Client: The target is the 30S ribosome-binding factor RbfA from Helicobacter.

Target sequence: MRDRTKILQARKEAFLLEIISGAMTNLDDDRLNTLEIIAVKCSKGKHDAKIFVNASDITKQEQTQILNAFNKAKHLLKEYVLSATSWYHSPNFTLVFDDSLQIQNRLDDIFKQIHAKDSKGN

Starting minibinder sequence: PPMSPRERARRRAEILAAREVLKKKIAQFKDVLAEYRRAKADGDADPEEAASLKRLLKRFYNFFKRFVAKYPEDPVIKEMLKDILKELEKILAE

The two are predicted to dock like this:
Amino acid sequence: MRDRTKILQARKEAFLLEIISGAMTNLDDDRLNTLEIIAVKCSKGKHDAKIFVNASDITKQEQTQILNAFNKAKHLLKEYVLSATSWYHSPNFTLVFDDSLQIQNRLDDIFKQIHAKDSKGN
Amino acid sequence: PPMSPRERARRRAEILAAREVLKKKIAQFKDVLAEYRRAKADGDADPEEAASLKRLLKRFYNFFKRFVAKYPEDPVIKEMLKDILKELEKILAE
């Protein structure tokens, strides 16, 4: 049963990743709406969720400003999650800044694949 | 396997909505680009202002790359971003 619970948790977290990415993109604040959401991890008991954000081009001072803006917008995020799901309760969300070169390389690889398919068929 | 007609209609509607989100993001990007160009034209009198704006431009660049990757079948999104991505690549290489 632990393996099935782990699979269901992973599906929930992948679903939240898609929902949170959409919600953040639609905010008006440039500090929030350009953030790359890497993953969402729910705590045991589902009261809290961590939103992991690519911080490779964000300074510590900017991270503080983003955290402030996020905390003011958090209620909108919770409302979006409830309206986009059939859940009775939304987790409390916190941001975690993660500086990872591997995320940038993944985006570059995907973009190269699109270009390669596009470029030489003409 | 090919999409059903309902799935194709849903994807088309998603793409049309995405084009509207992208228009708004491009307008925001253009405002930031203008601020960056103004800061650079002042001879970098405040180097931290220009650096901060350049970091924000890099976040726009990565956002636009993700947007193209999310909708690879739509030539309109690719065309909306083609010159923008080239411009950003030049700025970020400086």

Consultant: Every structure and every effect on binding here is a computational prediction, not a measurement.

Client: Which direction does binding move with Q28L/L56M in the binder?

Consultant: Sharply downward, in the prediction. Binder Q28 hydrogen-bonds to target N33 and the backbone of target D28, while binder L56 only grazes target D30 and T34. The mutant has no reliable binding pose. A leucine side chain cannot make those bonds, a plausible cause, though L56M may contribute.

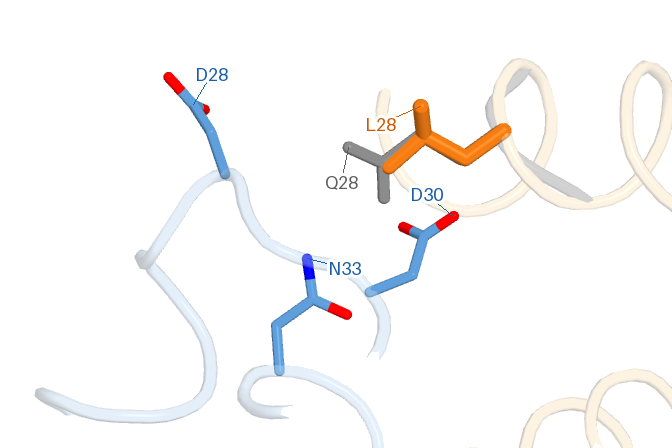
Q28L is overlaid on the parent's pose near target D28, D30 and N33, with the old side chain gray, the new one orange and target residues blue. The close-ups each come from a single predicted structure, whose polar contacts are dashed; the text counts only contacts that most of the models share.

Client: Is K24G/A69D bad news for binding?

Consultant: Yes, it is predicted to be very bad news. Neither binder residue touches the target steadily, so contacts don't explain why the placement becomes uncertain. Both lie in helices, which glycine and aspartate may destabilize.

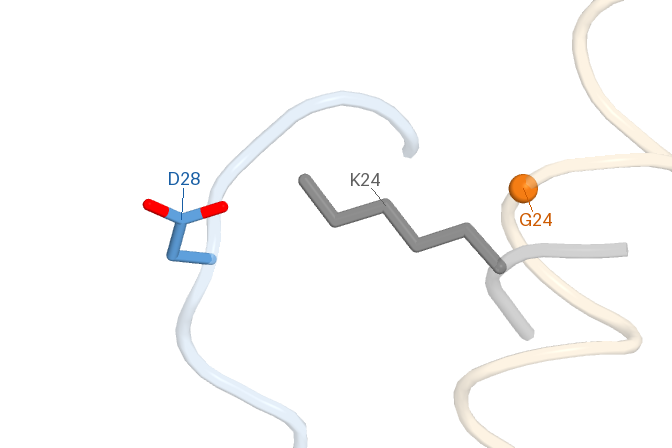
K24G is shown with target D28.

Client: Does K25R/F63L undermine what the parent sequence already does well?

Consultant: No, it builds on it, with a large predicted gain. In helix 1, binder K25 hydrogen-bonds to target T25 and N33. R25 bonds to the backbone of target T25 and L27, forms a salt bridge with D28 and rests against N33. In helix 2, F63 lies against target T25, whereas L63 meets T34. Binder F67 now contacts T25, although binder S52 loses its hydrogen bond to target E62 and binder E14 nears the like-charged target E18.

Arginine's broad, charged tip probably suits this cluster of backbone and acidic oxygens, but neither mutation can be credited alone. Both enter the parent sequence.

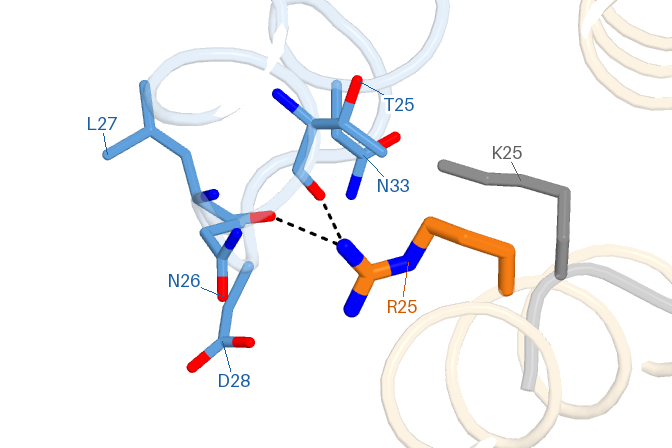
K25R is shown with target T25, N26, L27, D28 and N33.

Client: Would Q28V/L63I strengthen how the binder grips the target?

Consultant: No, the modelled grip is far weaker, with no dependable pose. Valine cannot reproduce Q28's hydrogen bonds to target D28 and N33. Isoleucine branches closer to the backbone than leucine and may fit less well against target T34.

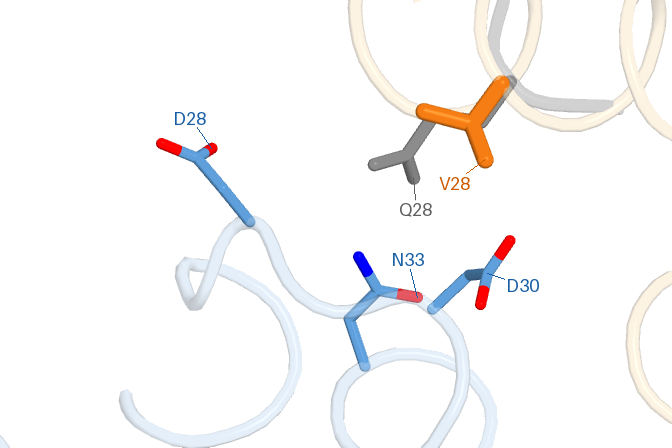
Q28V is overlaid on the parent's pose beside target D28, D30 and N33.

Client: Which way does binding move with V21H/R66K?

Consultant: Steeply downward, as computed. Binder V21 sits against target T25, and R66 lies along target E36, forming a salt bridge. The mutant cannot be placed with confidence. Histidine may crowd T25, and lysine keeps the charge but lacks arginine's flat tip, so either could be responsible.

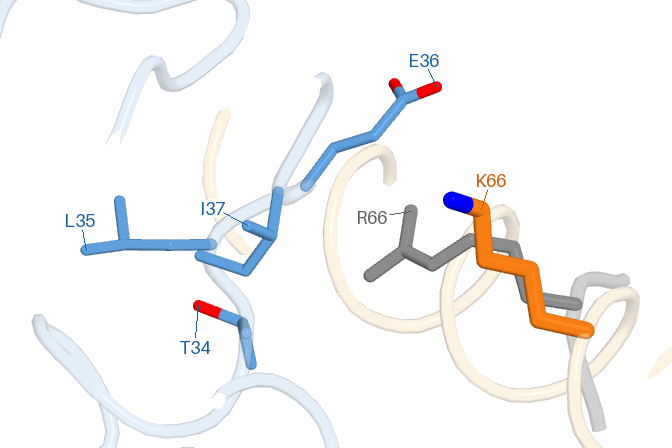
R66K is shown with target T34, L35, E36 and I37.

Client: Is R55Y/R59Y bad news for the interface?

Consultant: Yes, predicted binding falls a long way. Binder R55 contacts target T59 and pairs with E62, while binder R59 hydrogen-bonds to the backbone of target D57 and leans on I58. No convincing complex remains. Two neutral rings probably suit this acidic stretch less well than flexible, positive side chains.

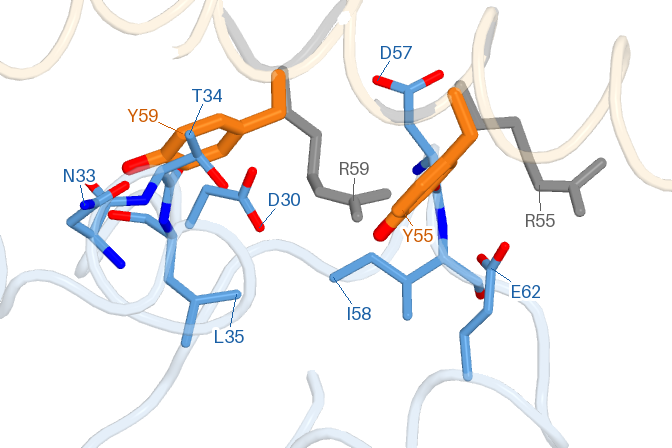
R55Y/R59Y is overlaid on the parent's pose, with target residues including D57, I58 and E62.

Client: Does D44S/A50V undermine the parent sequence?

Consultant: No, it keeps pace in the prediction. Binder position 44 is in a loop and 50 is in helix 2, and neither has a lasting target contact before or after. The mutations are not carried forward.

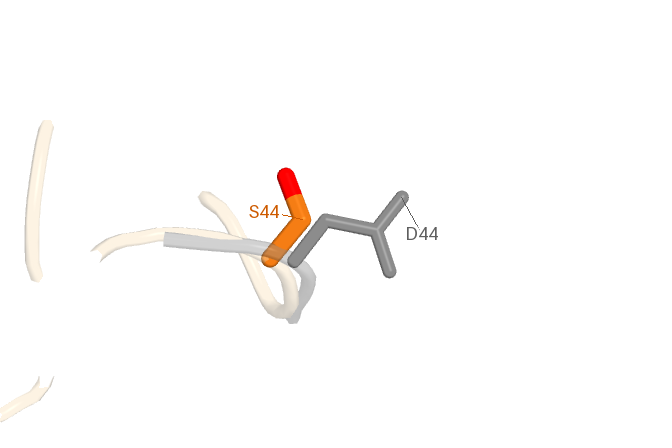
D44S is shown with no target residue near enough to draw.

Client: Would Y61V/N62H tighten the grip?

Consultant: No, it is expected to weaken it. Binder position 61 has no steady target contact either way, and position 62 only brushes target D57 as asparagine or histidine. The contacts don't explain the loss, though valine might support helix 2 less well than tyrosine.

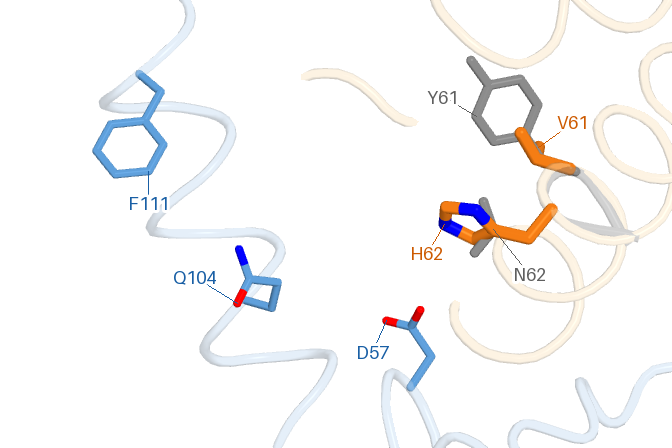
Y61V/N62H is shown with target D57, Q104 and F111.

Client: Where does binding go with V21H/Q28Y?

Consultant: Far downward in the model, leaving no trustworthy pose. The pair alters the binder's contact with target T25 and replaces the amide that bonds to target D28 and N33. Tyrosine can hydrogen-bond, but probably reaches too far to stand in for glutamine. V21H may share the blame.

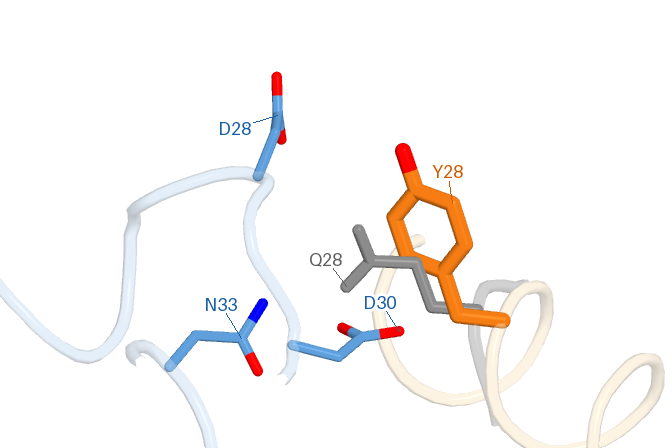
Q28Y is shown with target D28, D30 and N33.

Client: Does R55Q/K65M spell trouble for binding?

Consultant: Yes, the prediction is much worse, and the binder's position is uncertain. Neutral glutamine cannot keep R55's salt bridge to target E62. Binder K65 has no regular target contact, which makes R55Q the likelier cause without isolating it.

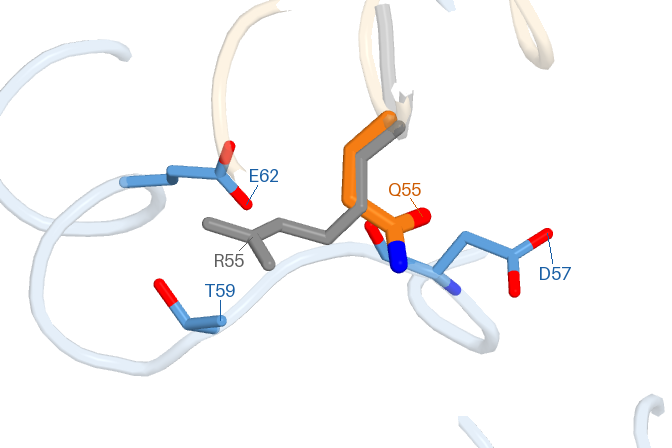
R55Q is shown with target D57, T59 and E62.

Client: Does Q28Y/R55Y undercut what the parent sequence does well?

Consultant: Yes, it severely undercuts computed binding. The mutant replaces both the glutamine that bonds to target D28 and N33 and the arginine that pairs with target E62. It finds no clear pose, suggesting that aromatic bulk does not compensate for those polar contacts.

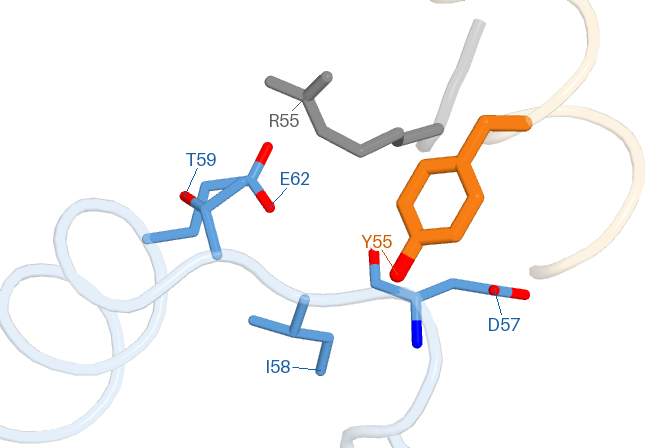
R55Y is shown with target D57, I58, T59 and E62.

Client: Would L63R/E89R strengthen the binder's hold?

Consultant: No, the predicted hold is much weaker. Binder L63 rests on target T34, whereas R63 lies against target T25 and hydrogen-bonds to it. Binder V21 and F67 both lose their contact with T25, so the new bond seems to come at the expense of nonpolar packing. Position 89, in helix 3, makes no steady target contact in either form.

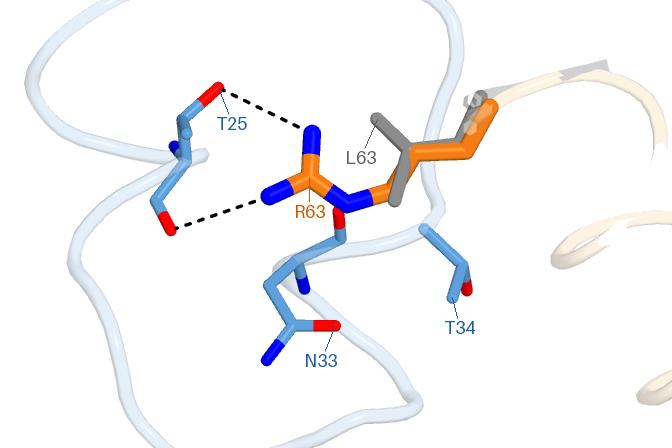
L63R is shown with target T25, N33 and T34.

Client: Which direction does R55T/K58H take binding?

Consultant: Strongly downward, by prediction. Binder R55 and K58 form salt bridges with target E62 and D57, respectively, and the mutant has no well-defined pose. Threonine is short and histidine mostly neutral, so lost reach and charge are likely explanations.

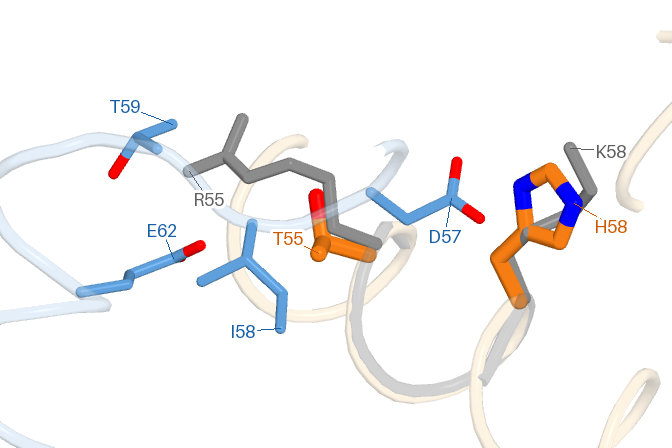
R55T/K58H is overlaid on the parent's pose near target D57, I58, T59 and E62.

Client: Is K58Y/K65Y bad news for the binder?

Consultant: Yes, modelled binding drops heavily, and no reliable arrangement emerges. Tyrosine might lie against target D57 as binder K58 does, but cannot pair with its charge. K65 has no steady partner, though its charge could help near such an acidic surface.

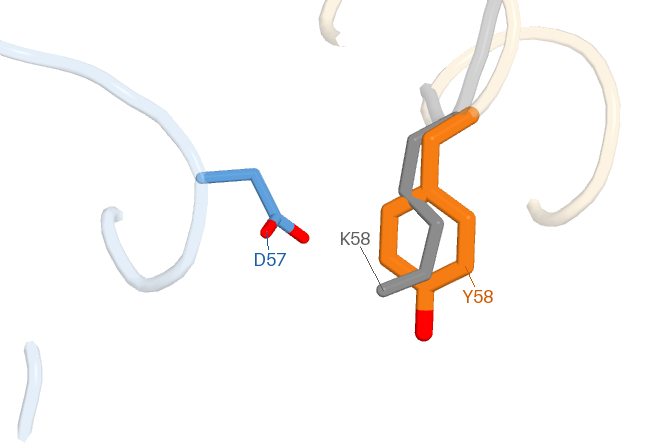
K58Y is shown with target D57.

Client: Does R25L/F60K undermine the parent sequence?

Consultant: Yes, it lowers predicted binding. Binder L25 still touches target N33, but gives up arginine's backbone hydrogen bonds and its salt bridge to target D28. K60 trades F60's packing against target D30 and T34 for a salt bridge to D30. Binder R59 gains a hydrogen bond to target T34, while binder V21 loses target T25. The new polar contacts apparently do not repay the losses.

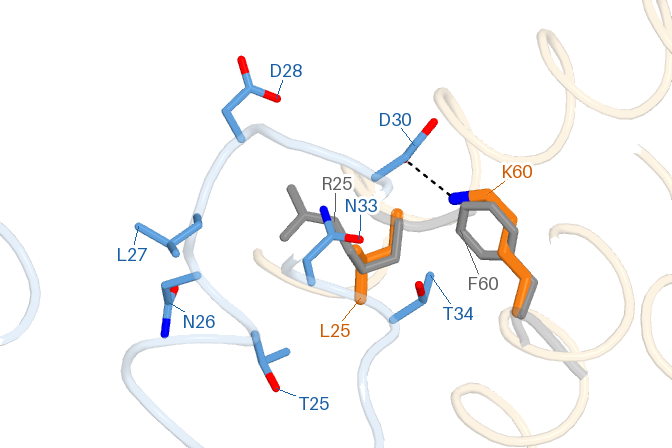
R25L/F60K is shown with target residues including T25, L27, D28, D30, N33 and T34.

Client: Would R59E/R66K improve the grip?

Consultant: No, the computed grip weakens greatly, and the pose is unresolved. Binder R59 normally meets target I58 and the D57 backbone, where glutamate would probably be repelled by nearby acids. R66K also changes the partner of target E36 and may add to the damage.

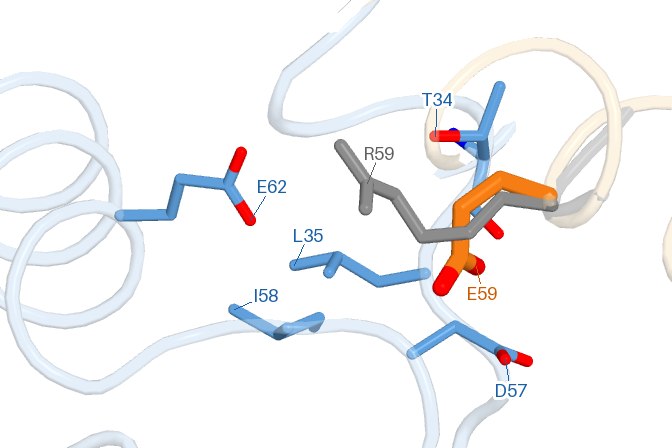
R59E is overlaid on the parent's pose with target T34, L35, D57, I58 and E62.

Client: How does binding move with R59N/F67N?

Consultant: It is predicted to fall sharply, with no credible placement. Asparagine is probably too short to copy binder R59's contacts with target D57 and I58, and too small and polar to replace F67's ring against target T25.

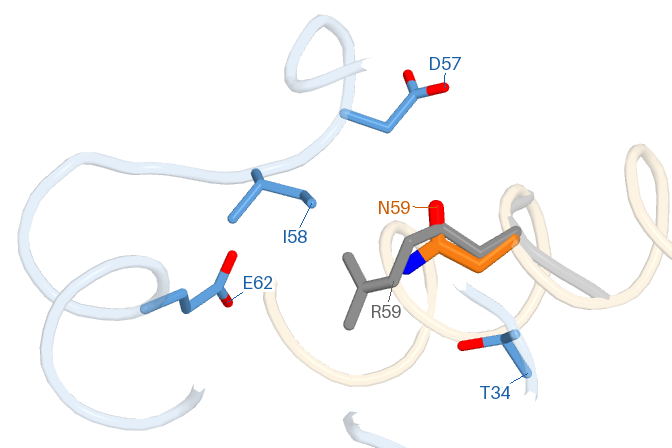
R59N is overlaid on the parent's pose with target T34, D57, I58 and E62.

Client: Is F60Y/V76I bad news for binding?

Consultant: No, it's good news: predicted binding improves. Binder Y60 keeps the ring's contacts with target D30 and T34 and adds a hydrogen bond to D30. Position 76, in helix 3, has no stable target contact before or after. The added hydroxyl is a plausible explanation, though its effect is not separated from V76I. Both join the parent sequence.

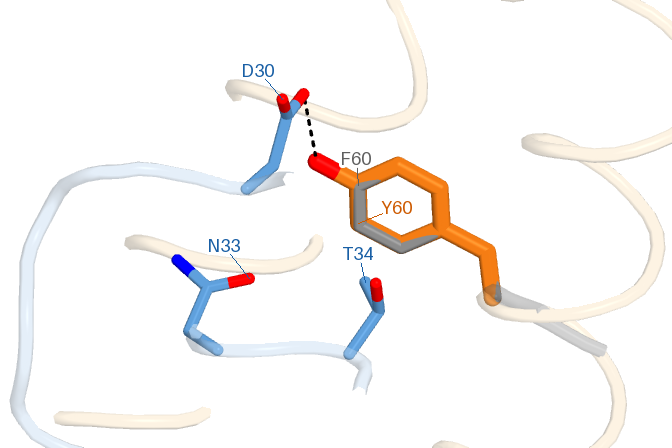
F60Y is shown with target D30, N33 and T34.

Client: Does S52T/L56F undermine this parent sequence?

Consultant: Yes, binding is expected to weaken. Binder position 52 only skims target E62 either way. F56 retains L56's contact with target D30 and also reaches R31, while binder R59 gains a salt bridge to target E62. These added contacts don't explain the decline, and the parent sequence stays.

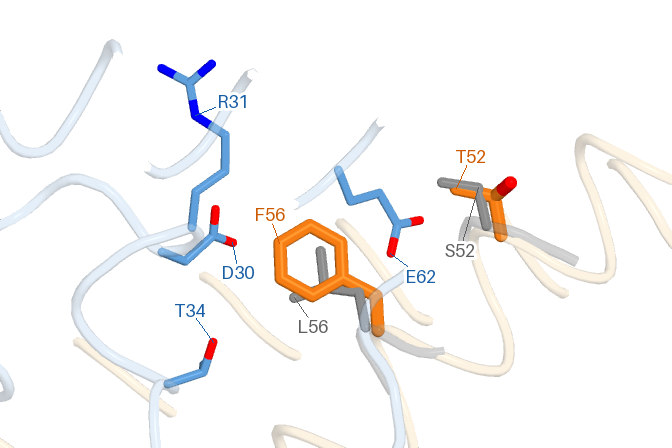
S52T/L56F is shown with target D30, R31, T34 and E62.

Client: Which sequence comes out best overall?

Consultant: The one carrying K25R/F60Y/F63L/V76I, which is predicted to bind far better than the start.

Its sequence is: PPMSPRERARRRAEILAAREVLKKRIAQFKDVLAEYRRAKADGDADPEEAASLKRLLKRYYNLFKRFVAKYPEDPIIKEMLKDILKELEKILAE

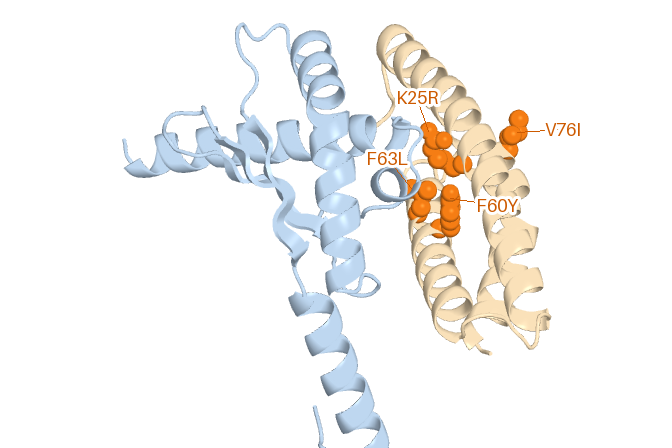
The whole final complex is shown with the target pale blue, the binder pale orange and side chains that differ from the start as orange spheres.

Client: What does this target want from a binder?

Consultant: The predictions favor long, positive side chains facing its acids: binder R25 at target D28, R55 at E62, K58 at D57 and R66 at E36. They also favor hydrogen bonds to the target's backbone, supplied by binder R25, Q28, R59 and R66.

Alongside these, they favor nonpolar packing, with binder V21 and F67 against target T25, L56 against D30 and L63 against T34. At binder position 60, tyrosine offers both a ring for packing and a hydroxyl for target D30.

They disfavor removing or reversing the positive charges, replacing Q28 with hydrophobic or aromatic residues, and putting charged or strongly polar groups at the packing positions. Even conservative swaps and helix changes outside the interface appear in poor mutants. Because the mutations come in pairs, each single-position preference remains an inference.